Q: A phenylalanine on one of the target's strands shares this site with several leucines and arginines. The target is a SnoaL-like domain-containing protein from Mycolicibacterium smegmatis, and the binder is a nanobody.

Target sequence: MTDTPTPRQVLQKLLDGVSAGQWGELAALYAPDTVVEHPLARDHTRMLRGRDTLAAHFDRIAATGLCLTAGAPAFHDVTDPDLVIAEFIYSASASDGRTFDVPACFIWRVEQGLITHARDYLGTLSTP

Starting nanobody: EVQLVESGGGLVQPGGSLRLSCAASGSGFIVLYSAWYRQAPGKGRELVAGINSGGKTNYADSVKGRFTISRDNAKNTLYLQMNSLRPEDTAVYYCAFFVVSRDAFHLEEYWGQGTLVTVSS

Backbone model:
């Protein structure tokens, strides 16, 4: 009990880590054989399989200098104790000072404190 | 989508110099980071140098002081000035642009076809 975070706690840890710019530490929240989906992506990152692949993905984000700050998540009640659904907004800033808000809806399966399946819907800003 | 065209590779003697260029075309994206990678025969692809949208650069230790990355935003072109070349710099050099689409916020990766640099002893 004391050593196993709930799905909501794991999702909050991810958001806190992103907001703190701790990209290199995030992969440890995921199971070794995790599956992460980005359904709105158009490139190979639409589906990432495995903790090592995800760690490399986070390292590339870190290199961009992108800063994301997560707003407080709205968690939705679910009957499956291993599922978590959260809606929130990332406040994003690029290294050149441009800013935008990114609406997000994450639907995750978390088993024994580790993310085993994540479906991350990340929206976009208005088209310029 | 982003299309990348690399140029400037070739054969050079040790101690020589080359300047690589990577022209990016396309619209509907925000470039967050652009970089040169290289891959020698039988080895994995490794970062050589990168530059973020704010102009901060980073370099592999093996090239610090010899290579300089720069970007011309008006021409949307990435450059790598390579000085004091050594035989171990022989590799295929790839440019990469890391972008977010304006339509959906997600980091996407685009890669050039590669340009060969050979440093002959």

How should I read what follows?

A: All structures and binding effects here are computed, not measured. Numbering runs sequentially along each chain, without an antibody scheme. Each mutant is compared with the template, the best design so far.

Q: What does Tyr33→Ser/Phe98→Leu/Leu107→Lys do, in CDR1 and CDR3?

A: It ranks much lower, with no reliable pose. The original side chains lie against the target's helical Arg60, Ile61, Ala63 and Thr64. Shrinking two rings and adding a charge may disrupt that packing, but no single change can be blamed.

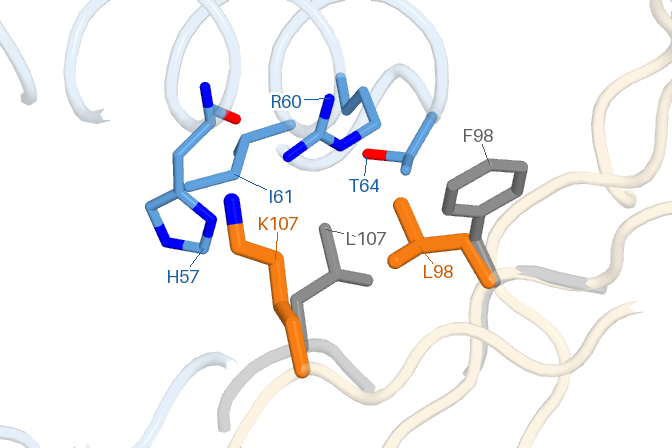
Leu107→Lys and Phe98→Leu overlaid on the template pose near target Arg60, Ile61 and Thr64, with old side chains gray, new ones orange and target residues blue. Throughout, dashed lines are the polar contacts of just the one model drawn; only those that persist from model to model count as bonds in the text.

Q: And Phe98→Thr/His106→Asn/Leu107→Val, all in CDR3?

A: This mutant is predicted to bind more tightly and becomes the template. Position 98 shifts from target Arg60 to Thr64. Asn106 keeps target Ala41 but drops His38, while Val107 keeps Ile61 but drops Thr64. Binder Ala104 and Phe105 gain packing, so smaller side chains may collectively seat the loop better.

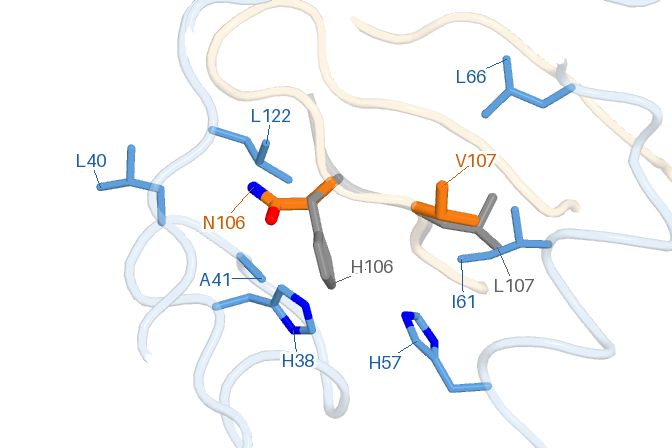
His106→Asn and Leu107→Val near target His38, Ala41 and Ile61.

Q: What about Phe105→Leu in CDR3?

A: Predicted binding is much weaker. Leucine keeps the backbone hydrogen bond to target Gly123 but loses Leu66, Leu68, Ala92 and Leu125. The ring seems to span this hydrophobic patch in a way leucine does not.

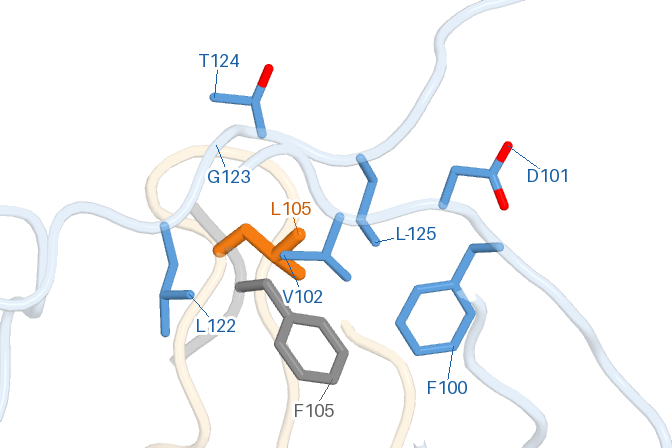
Phe105→Leu near target Val102, Gly123 and Leu125.

Q: How does Leu32→Asn/Thr98→Val/Glu108→Asp fare?

A: It ranks far lower and has no dependable pose. In the template, CDR1's Leu32 rests on target Thr64 and Leu66, Thr98 meets Thr64, and Glu108 hydrogen-bonds to Arg42's backbone. Polar asparagine may suit Leu66 poorly, though the effects cannot be separated.

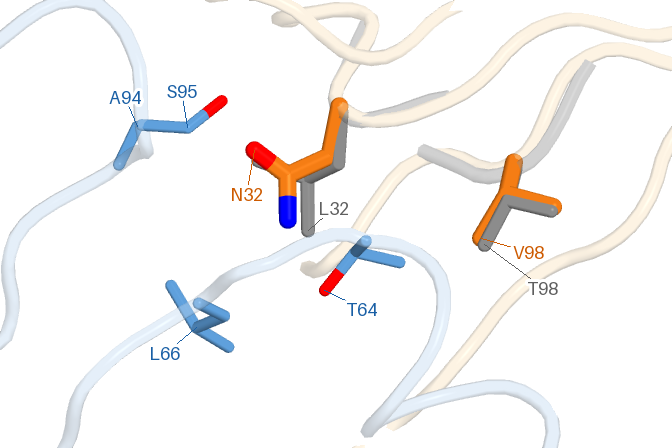
Leu32→Asn and Thr98→Val overlaid on the template pose near target Thr64 and Leu66.

Q: And Asn52→Ile in CDR2?

A: It is predicted to bind much more weakly, and its placement is uncertain. Asparagine only grazes target Ala63, Thr64 and Ser95. A branched side chain unable to hydrogen-bond may fit badly among these polar groups.

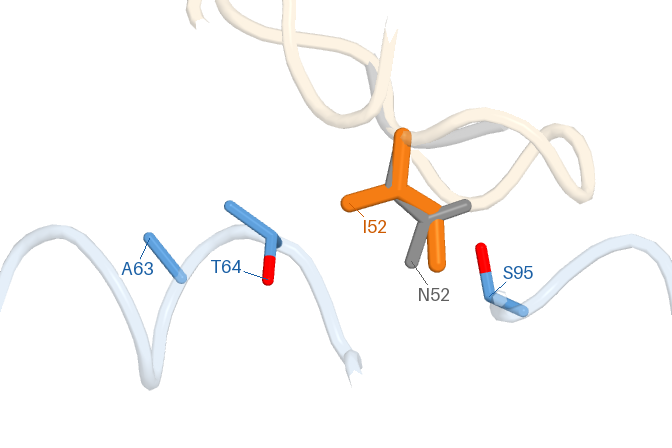
Asn52→Ile overlaid on the template pose near target Ala63, Thr64 and Ser95.

Q: What happens with Glu108→Lys in CDR3?

A: The mutant ranks far lower. Lysine removes the like-charge pairing with target Asp43 but merely leans on it, forming no salt bridge and losing the hydrogen bond to Arg42's backbone. Arg42's positive charge may also disfavor lysine.

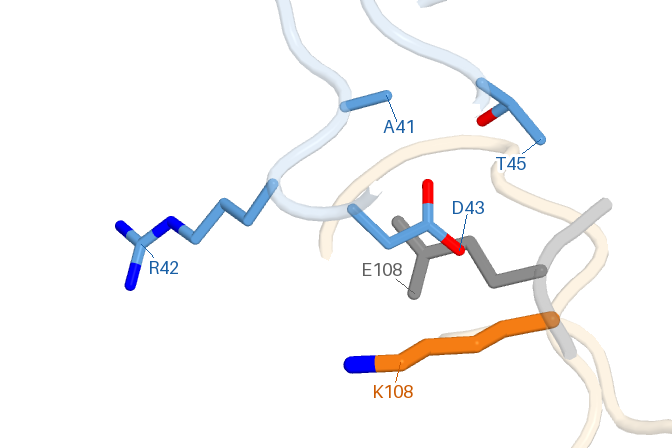
Glu108→Lys beside target Arg42 and Asp43.

Q: What about the binder's Val100→Phe, also in CDR3?

A: Binding is predicted to be far weaker, with no trustworthy pose. Valine just brushes target Leu125. A ring may crowd the site or distort the loop, but the contacts leave this open.

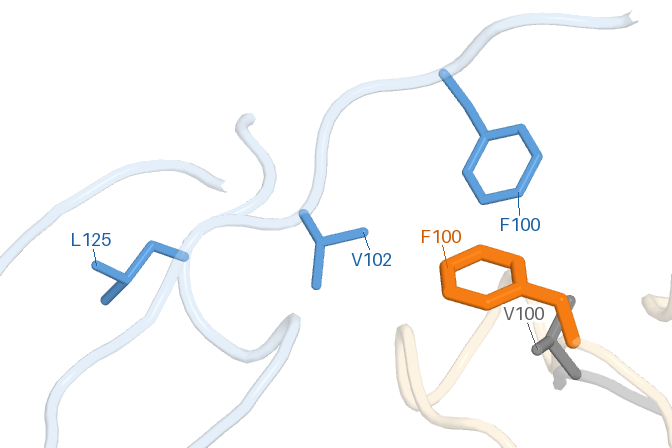
Binder Val100→Phe near target Phe100, Val102 and Leu125.

Q: And Asn52→Arg?

A: It is predicted to bind much more tightly and becomes the template. Where asparagine made glancing contact, arginine hydrogen-bonds to target Ala63's backbone and lies along Thr64, Gly65 and Ser95. Its reach and polar tip, which isoleucine lacks, probably suit this helix end, although binder Ser53 loses a bond to target Asp96's backbone.

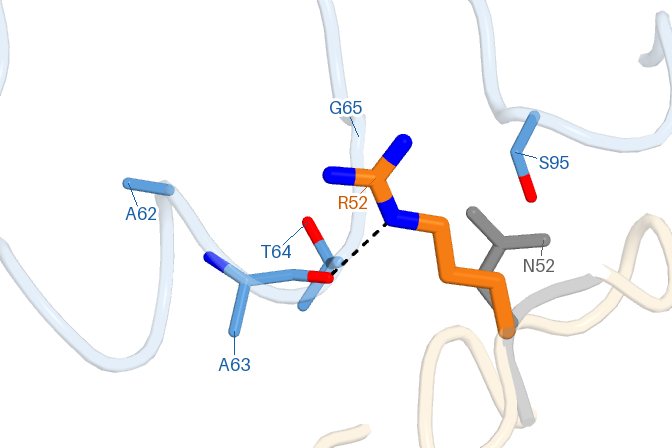
Asn52→Arg near target Ala63, Thr64, Gly65 and Ser95.

Q: How does Phe105→Thr compare?

A: It ranks lower. Threonine touches only target Gly123, giving up the backbone bond there and the packing on Leu66, Leu68, Val102 and Leu125. It is probably too small and polar, though the contacts don't explain why its drop is milder than leucine's.

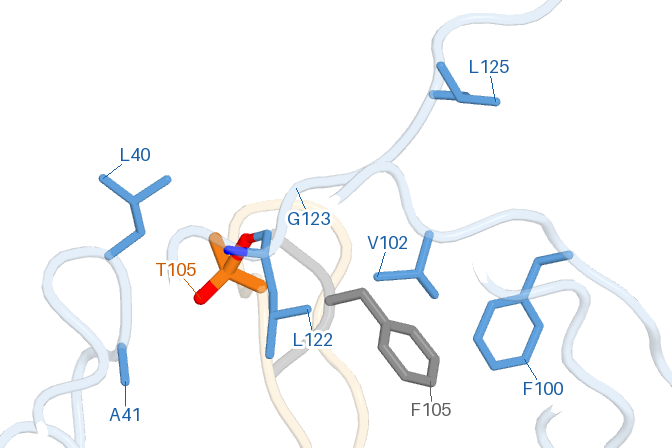
Phe105→Thr near target Val102, Gly123 and Leu125.

Q: What does Ser53→Tyr/Thr98→Gly/Glu108→Ser do?

A: It ranks much lower, without a credible pose. The template's Ser53, in CDR2, hydrogen-bonds to target Ser95 and Asp96, where tyrosine may be too bulky. Glycine also removes the side chain meeting target Thr64, and position 108 shortens beside Asp43, so the cause is unresolved.

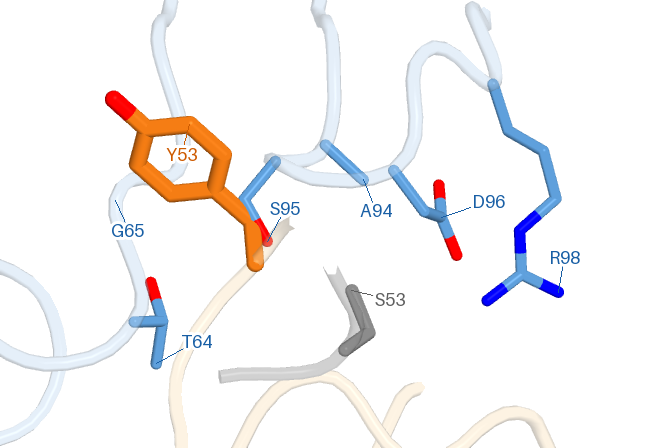
Ser53→Tyr overlaid on the template pose near target Ser95 and Asp96.

Q: And Tyr33→Ser alone?

A: Predicted binding is far weaker, and no convincing pose emerges. Tyrosine covers target Ala63 and Thr64, which serine is probably too short to do. This change could by itself account for the first mutant's drop.

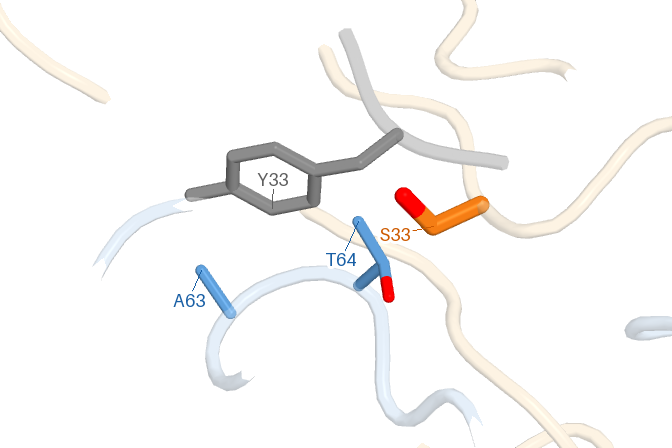
Tyr33→Ser near target Ala63 and Thr64.

Q: What about Gly54→Leu in CDR2?

A: It ranks far lower. Glycine's backbone hydrogen bond to target Ser95 gives way to leucine resting on Asp96, and binder Arg52 loses target Gly65 and Ser95. The added side chain seems to displace the loop.

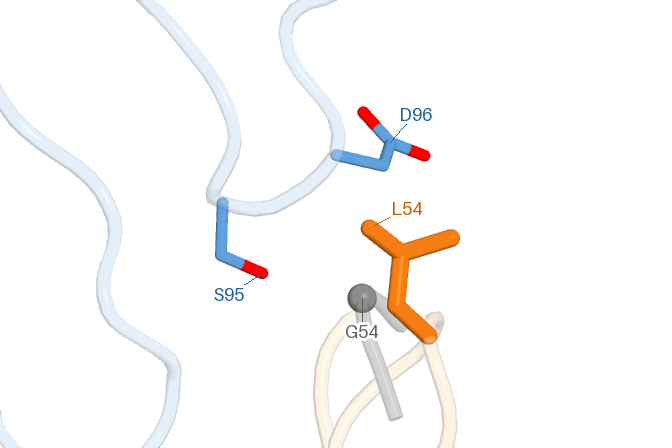
Gly54→Leu beside target Ser95 and Asp96.

Q: And Ala104→Val in CDR3?

A: This mutant is predicted to bind much more weakly and cannot be placed reliably. Alanine nestles against target Leu40, perhaps with no room for two more methyl groups.

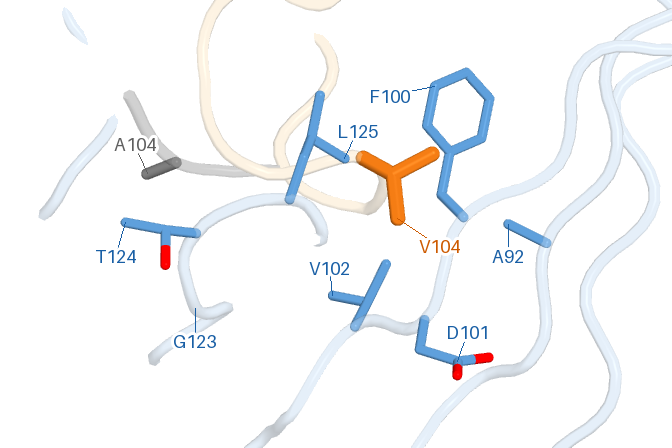
Ala104→Val overlaid on the template pose near target Gly123, Thr124 and Leu125.

Q: How does Phe105→Ile fare?

A: It ranks much lower. Isoleucine touches target Phe100, Val102, Gly123 and Thr124, but loses Leu66, Leu68, Leu125 and the backbone bond to Gly123. Hydrophobicity alone appears insufficient.

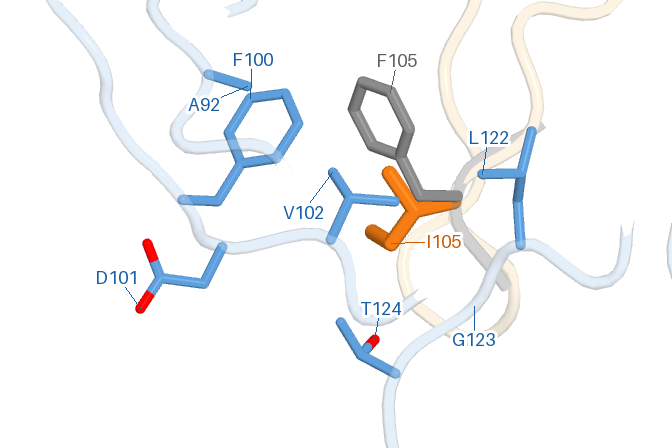
Phe105→Ile near target Phe100, Val102 and Gly123.

Q: What about Glu108→Ser alone?

A: It is predicted to bind more tightly and becomes the template. Serine trades the bond to target Arg42's backbone for one to Asp43, removing the like-charge pairing without adding lysine's length or charge. Binder Arg102 also gains a backbone bond with target Leu125, while Glu109 loses one to Asp43. The earlier triple containing this serine probably suffered from its other changes.

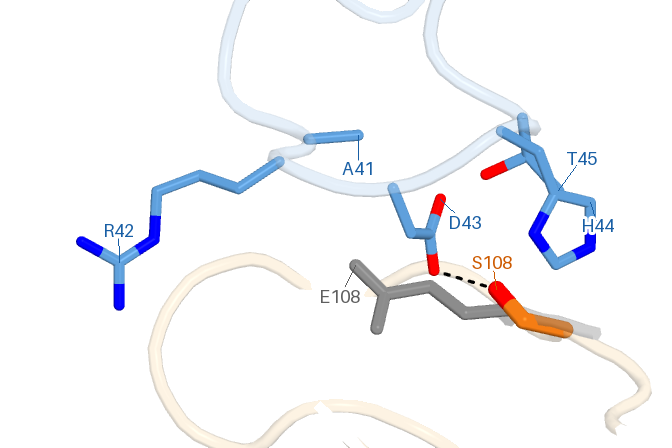
Glu108→Ser beside target Arg42 and Asp43.

Q: And Phe105→Tyr?

A: Predicted binding is much weaker. Tyrosine retains target Val102 and Gly123 but loses Leu66, Leu68, Leu122, Leu125 and the backbone bond to Gly123. Its hydroxyl may be hard to accommodate among the leucines.

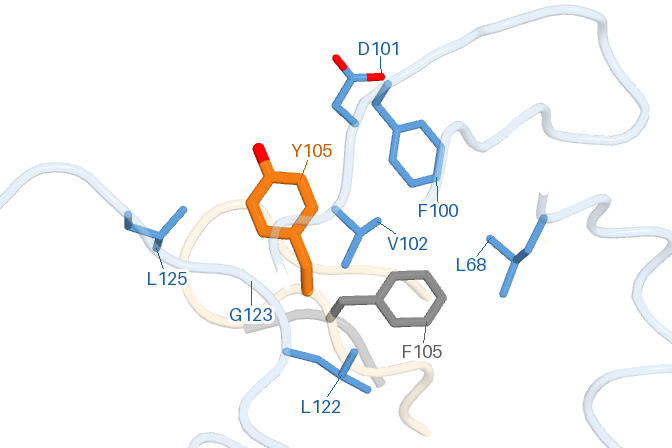
Phe105→Tyr near target Leu68, Val102, Leu122 and Leu125.

Q: What does Glu109→Gly do in CDR3?

A: It ranks about the same, so the template stays. The salt bridge to target Arg60 disappears, while binder Thr98 picks up Arg60 and Tyr110 hydrogen-bonds to target Asp43. Either these compensate or the bridge contributes little.

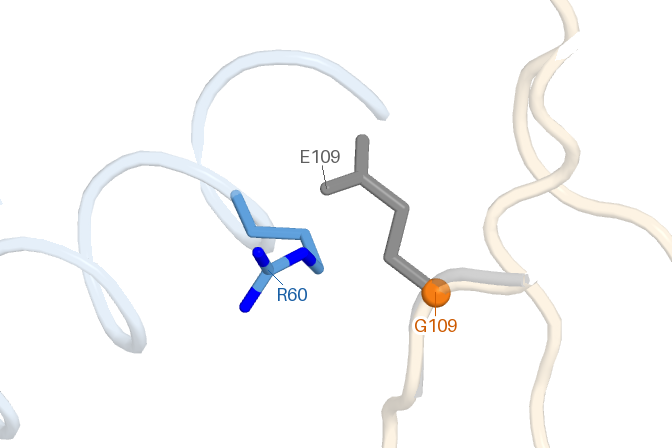
Glu109→Gly beside target Arg60.

Q: Which design comes out best?

A: The one carrying Asn52→Arg/Phe98→Thr/His106→Asn/Leu107→Val/Glu108→Ser. It is predicted to bind much more tightly than the start, with a confidently modelled interface.

Final sequence: EVQLVESGGGLVQPGGSLRLSCAASGSGFIVLYSAWYRQAPGKGRELVAGIRSGGKTNYADSVKGRFTISRDNAKNTLYLQMNSLRPEDTAVYYCAFTVVSRDAFNVSEYWGQGTLVTVSS

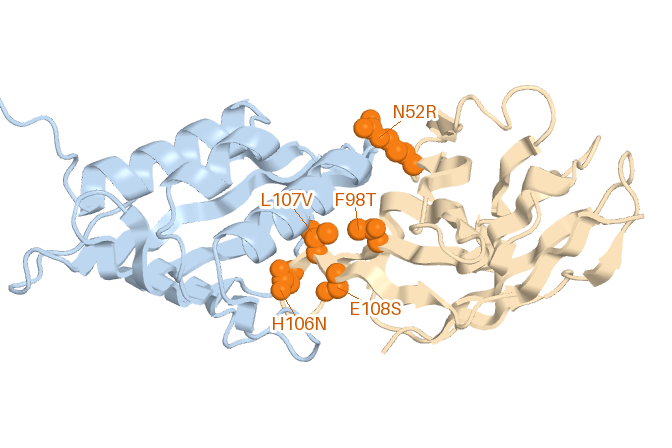
The final complex, with the target pale blue, the binder pale orange and side chains that differ from the start as orange spheres.

Q: So what does this target want from a binder?

A: The predictions favor phenylalanine at binder position 105, spanning target Leu66, Leu68, Val102, Leu122 and Leu125; leucine, isoleucine, threonine and tyrosine all rank lower. At the helix end around target Ala63 and Thr64, they favor Tyr33's ring and Arg52's long, hydrogen-bonding side chain. Beside target Asp43, they prefer a small, neutral Ser108. The compact Thr98, Asn106 and Val107 are supported only as a set, and Glu109's salt bridge looks dispensable.

They argue against extra bulk at the binder's Gly54, Val100 and Ala104, and against serine at 33, isoleucine at 52 and lysine at 108.